Nanobody replacements at a loop site on a DUF126 domain-containing protein

The site on this DUF126 domain-containing protein is made of loops that mix acidic and basic side chains with exposed backbone and a little nonpolar surface. A binder has to replace the hydrogen bonds these groups make with water while accommodating opposite charges that lie side by side.

Target sequence: MRGRCLHAGTAVGRVLVLSEPLSLWGGADAATGVITDERHPQCGELLGGRIVVMPGSRGSSSSASVLAEMLRAGVGPAGLVVPRADPILVIGALVAEELYGRGIPIVELADVSELRQNTSVRVTAVGEHAVIEEEA

Starting nanobody: QVQLVESGGGLVQAGGSLRLSCAASGSVSSLGRAGWYRQAPGKQREVVATSYRDGSTDYADSVKGRFTISRDNDKNTVDLQMNNLKPEDTADYYCRALIRLRSGLYWVYWGQGTQVTVSS

The two are predicted to dock like this:
């Protein structure tokens, strides 16, 4: 699958497709990476080490600091896939990279429905381009 | 150290009732979303009933009107009253809870499971 690089990086992880939008501010624990929004279908799942597929934006500007803190703590996503550019998520990854050396790839992919739940994938985001490949 | 401990499973005749209990012990500040799941042989684990911190509940269609989930936030328990049991309800039953630890951290815990067998 081919997409656009929003933040450069490489990662391997199991796909976590979020079935509904999630705000990291108020909806996830920055210290554990647990989804805490009780009304979210995936409440209790871990974001840590996953290639997280966001169905759309529901974040506030505070979600950037939550993402950066999760990445600092080592409990954040290994990478992010979004259907449209999300500057809040990109800012979070930039802050994590600049302050802690722990940025992650963020990829824009127009059709995220082709990513299958729990499939192991490699994300490579370089320059303006990104590739997502299934790993065995 | 937090544990979820289930109890109340066993063998019951069709049409009978059982009450499952799930108690959280250890450094628990509060229960958040908590629920009961089941897994029959050869099937995927499915949600049976969910209790939310605000007191609301959800049920699988197959158990609506027969099962009732309840919680006690003072005792950190979540129970499942199962009435009018059918052979199709035979499964391992698991408690799952989002728990706020006394440290303020959130984690999800599973119980070890309790077997329910409904004979015809």

All structures and outcomes here are computed predictions, and none comes from a binding experiment. Residues are numbered sequentially along each chain, not by an antibody scheme, and belong to the nanobody unless marked as the target's.

The starting design is the first baseline. Its CDR1 and CDR2 gather around target E38 and R39, while CDR3 reaches from target D29 and T32 across to C43 and G44.

Round 1 tests R53->G + I99->V. In CDR2, R53 hydrogen-bonds to target E38 through its backbone, while I99 in CDR3 has no lasting contact. The modelled interface improves, and both replacements enter the baseline. G53 keeps the bond, which needs no side chain, and V99 stays off the target, so the contacts do not explain the gain.

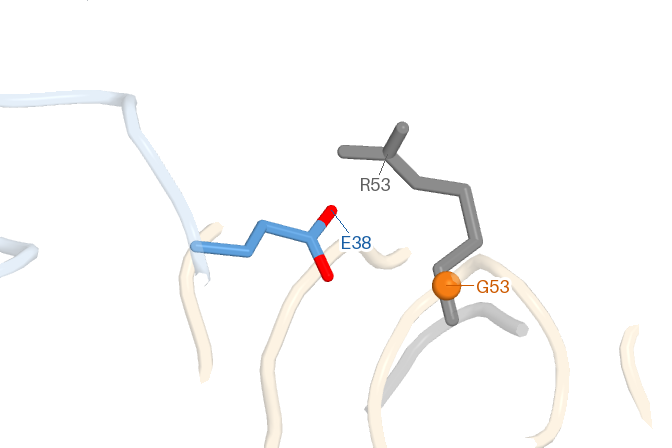
R53->G beside target E38, with the old side chain in gray, the new in orange and target residues in blue. Throughout, dashed lines are the polar contacts of just the one model drawn; a bond that most other predictions lack is treated as absent in the text.

Round 2 makes R96->W + L105->S in CDR3, where R96 bonds to the backbone of target C43 and L105 rests against target T32. Predicted affinity is far lower. The nanobody can no longer be placed reliably, possibly because a bulky indole fits poorly where arginine lay, though this round cannot separate the two replacements.

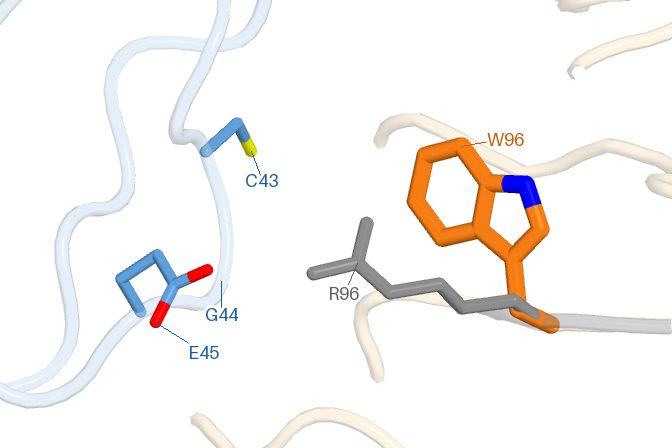
R96->W, overlaid on the earlier pose, near target C43, G44 and E45.

Round 3 tries R33->N alone. This CDR1 arginine bonds to target E38 through its own backbone, donates hydrogen bonds to the backbone of target E38 and H40, and lies against target E38 and C43. The modelled interface deteriorates sharply, leaving no dependable binding geometry. Asparagine is polar too, but probably too short to span these contacts, and it brings no positive charge to the glutamate.

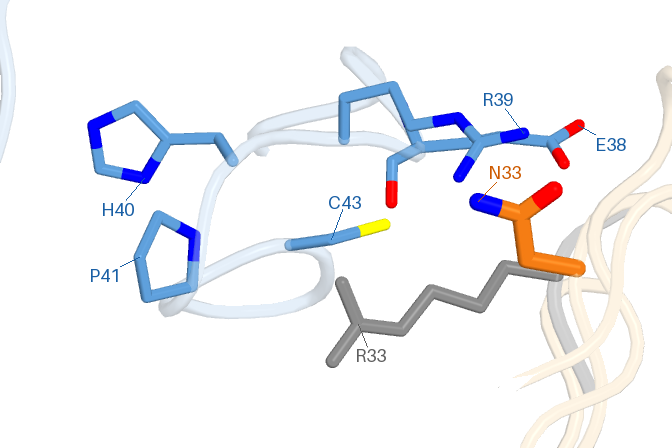
R33->N, overlaid on the earlier pose, with target E38, R39, H40, P41 and C43.

In round 4 the replacements are R96->S + Y106->F. R96 bonds to target C43, while Y106 in CDR3 makes backbone hydrogen bonds to target D29 and T32 and leans on target D29 and T36. The result is much lower predicted affinity. F106 preserves the tyrosine's contacts and S96 has no steady partner, which points toward the missing arginine without proving it responsible.

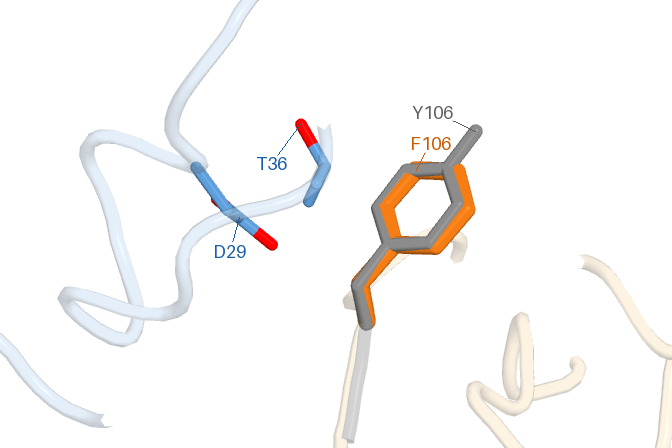
Y106->F beside target D29 and T36.

Round 5 combines S56->Y + W107->V. In CDR2, S56 hydrogen-bonds to target R39, and in CDR3, W107 covers target T32, V34 and L46. The modelled interface deteriorates. Y56 lies against target R39 without the hydrogen bond, and the small valine only grazes target T32 and V34. Either loss could matter.

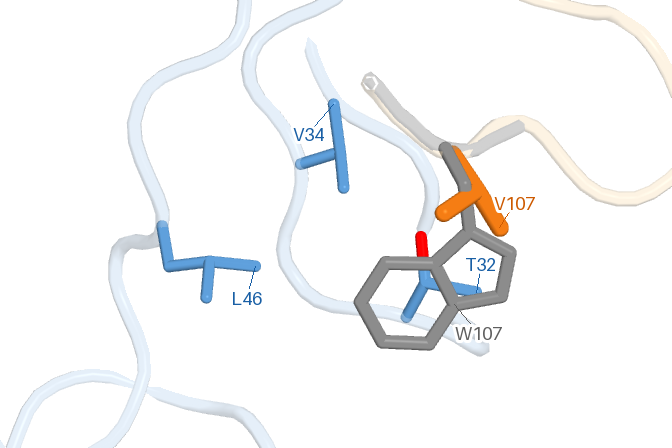
W107->V with target T32, V34 and L46.

Round 6 isolates L105->S, at the leucine that rests on target T32. Predicted affinity is higher, and S105 joins the baseline. The serine just brushes target D29, A31 and T32, and a small hydroxyl may suit this polar edge better than a greasy side chain. This also implicates R96->W in the outcome of round 2.

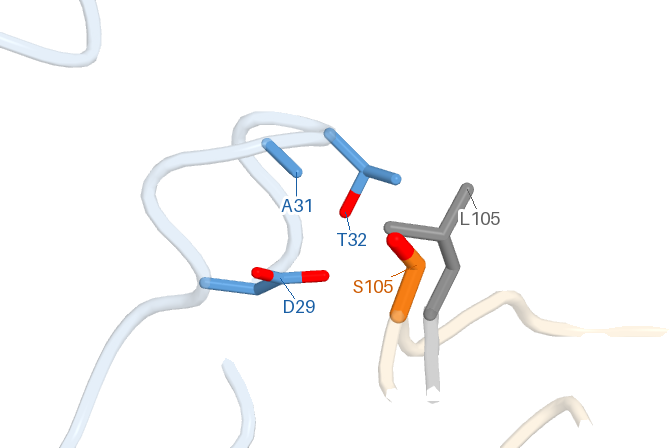
L105->S near target D29, A31 and T32.

Round 7 introduces G32->D + Y106->G. G32 in CDR1 skims target E38, while Y106 engages target D29, T32 and T36. The modelled interface deteriorates severely, and the nanobody's placement becomes uncertain. Aspartate may repel the glutamate, and glycine removes the ring and may loosen CDR3.

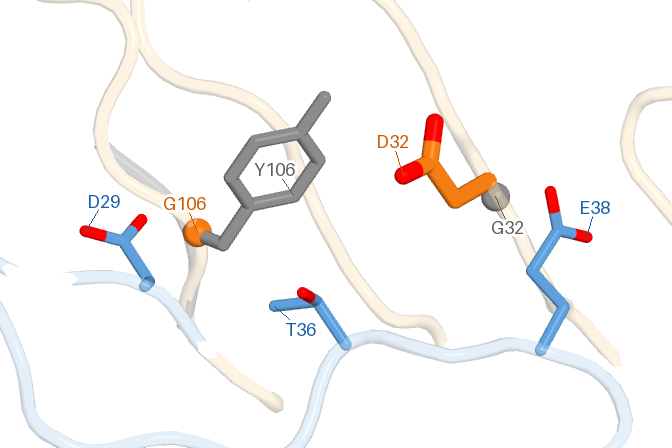
G32->D + Y106->G with target D29, T36 and E38.

Round 8 applies G32->S + G53->P to glycines at target E38, the first in light contact and the second bonded through its backbone. Predicted affinity is lower. S32 remains a glancing contact, while P53 presses against target E38 without the bond, as expected of a residue with no amide hydrogen. R33 also loses the bond from its own backbone to that glutamate, suggesting that the disturbance spreads.

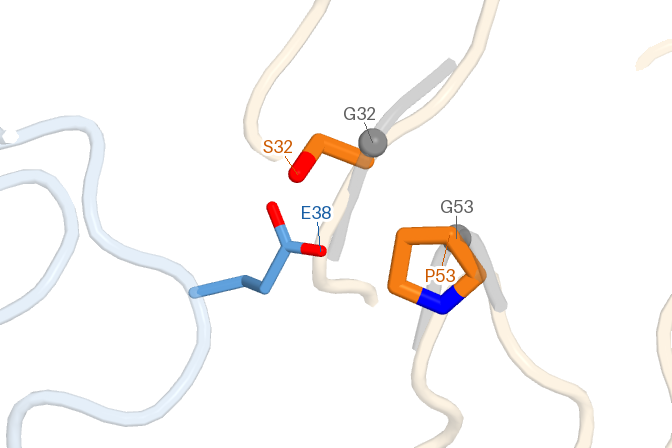
G32->S + G53->P around target E38.

Round 9 makes only Y106->L, where tyrosine lies on target D29 and T36 and has backbone bonds to target D29 and T32. The modelled interface deteriorates. Leucine keeps both packing partners and the bond to target T32, but the bond to target D29 disappears. Since phenylalanine retains it in round 4, an aromatic ring may help position the backbone.

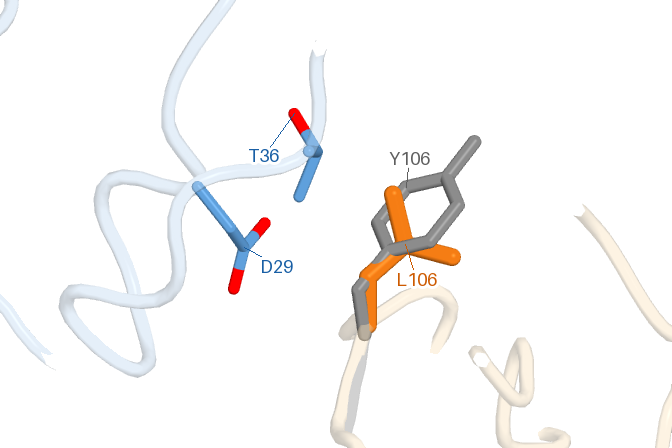
Y106->L beside target D29 and T36.

Round 10 pairs R33->S + Y52->D. R33 spans target E38, H40 and C43, and Y52 in CDR2 sits against target E38 and R39. Predicted affinity falls far below the baseline, with no trustworthy arrangement of the chains. Serine presumably lacks arginine's reach, while aspartate trades a broad ring for a negative charge beside target E38.

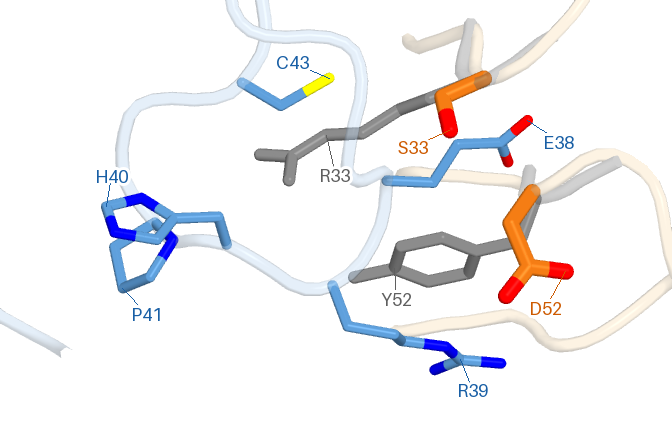
R33->S + Y52->D, overlaid on the earlier pose, with target E38, R39, H40, P41 and C43.

Round 11 tests R96->G + Y106->R, changing the arginine bonded to target C43 and the tyrosine at target D29, T32 and T36. Predicted affinity comes out lower. G96 makes no stable contact. R106 forms a salt bridge with target D29 and keeps the contacts with target T32 and T36, but lacks the backbone bond to target D29. The new charge pair apparently cannot offset what is removed.

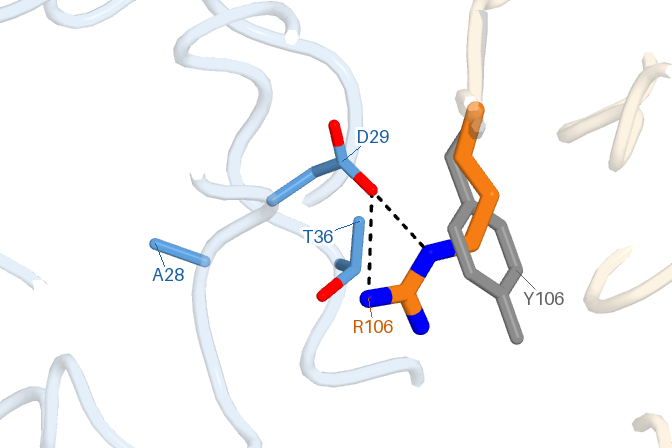
Y106->R near target A28, D29 and T36.

Round 12 brings G32->Y + S56->W, where glycine grazes target E38 and serine bonds to target R39. The modelled interface deteriorates greatly. Y32 now lies against target E38 and W56 against target R39, but the serine's hydrogen bond is gone. Large rings may crowd these charged residues without satisfying them.

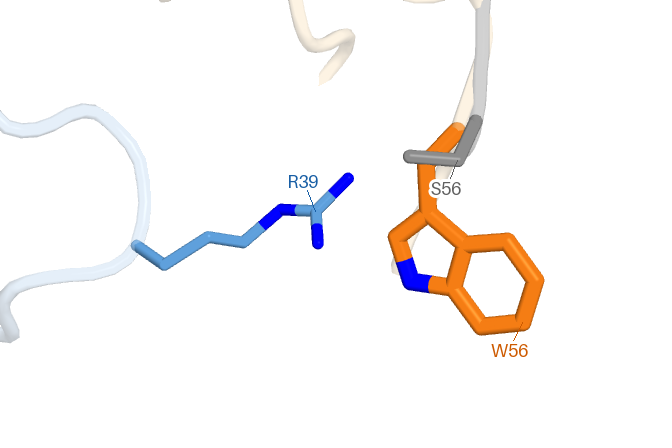
S56->W beside target R39.

Round 13 tries Y52->D + R96->N, replacing the ring against target E38 and R39 and the arginine bonded to target C43. Predicted affinity is much lower, and no reliable complex emerges. As in round 10, repulsion between D52 and target E38 is plausible, but neither round tests that replacement alone.

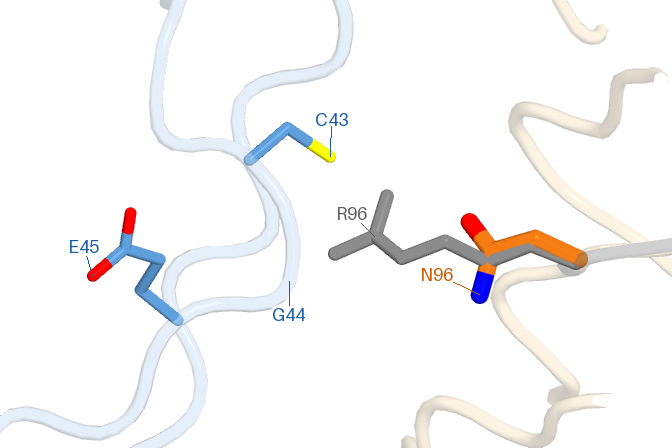
R96->N, overlaid on the earlier pose, near target C43, G44 and E45.

Round 14 makes G32->K + R33->L. G32 lightly contacts target E38, while R33 bonds to target E38 and H40 and touches target C43. The modelled interface deteriorates. K32 only skims target E38, forming no salt bridge. L33 retains its own backbone bond and the packing against target E38 and C43, but its side chain cannot donate hydrogen bonds, a likely source of the loss.

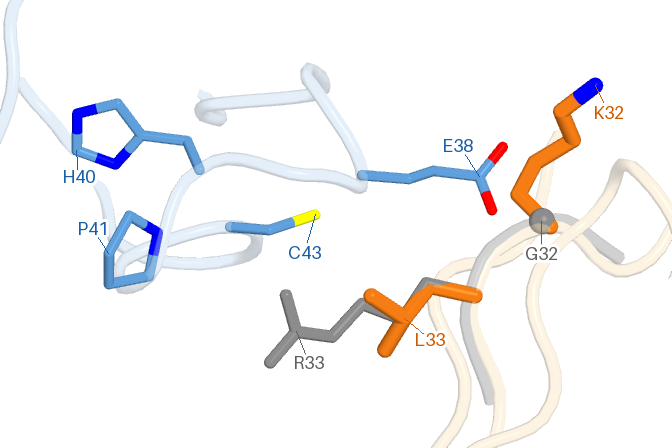
G32->K + R33->L with target E38, H40, P41 and C43.

Round 15 combines W107->L + V108->M in CDR3. W107 covers target T32, V34 and L46, and V108 meets target G44. The modelled interface improves, and both replacements are kept. L107 retains only target T32, M108 reaches target C43 as well as G44, and R96 loses its bond to target C43. The longer, flexible methionine may repay those losses, though neither replacement is tested alone.

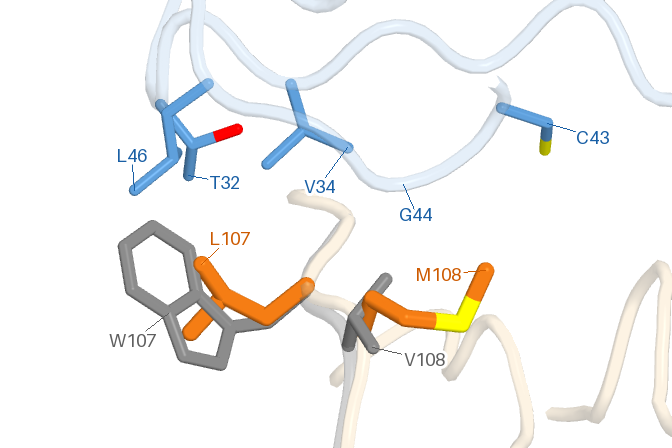
W107->L + V108->M with target T32, V34, C43, G44 and L46.

The best design overall carries R53->G + I99->V + L105->S + W107->L + V108->M. Its interface is modelled with confidence, and its predicted affinity is far higher than the starting nanobody's.

Final sequence: QVQLVESGGGLVQAGGSLRLSCAASGSVSSLGRAGWYRQAPGKQREVVATSYGDGSTDYADSVKGRFTISRDNDKNTVDLQMNNLKPEDTADYYCRALVRLRSGSYLMYWGQGTQVTVSS

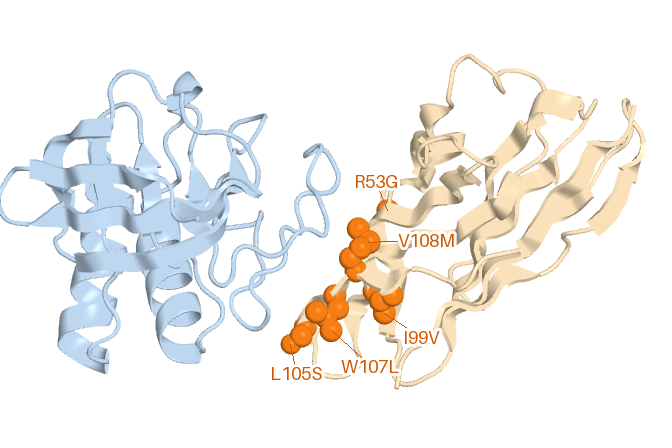
The final complex, with the target in pale blue, the nanobody in pale orange and side chains that differ from the start as orange spheres.

The predictions favor a binder that hydrogen-bonds to these loops, often through the backbone of one partner or the other. The clearest side-chain preference is arginine at 33, long enough to reach the backbone of target E38 and H40. Around target E38 and R39, the favored design keeps a ring at 52, a free backbone amide at 53, a small hydroxyl at 56 and glycine at 32, although that evidence comes from paired replacements. D54, salt-bridged to target R39, and L98, against target T36, also form part of the interface but remain untested.

In CDR3 the predictions favor serine over leucine at 105, tyrosine at 106, and leucine with methionine at 107 and 108. R96 is worth keeping, since every variant without it has lower predicted affinity, yet its bond to target C43 is absent from the best design and cannot be the whole explanation. The replacements to avoid, as modelled, are short side chains at 33, acids facing target E38, proline at 53 and large rings at 56.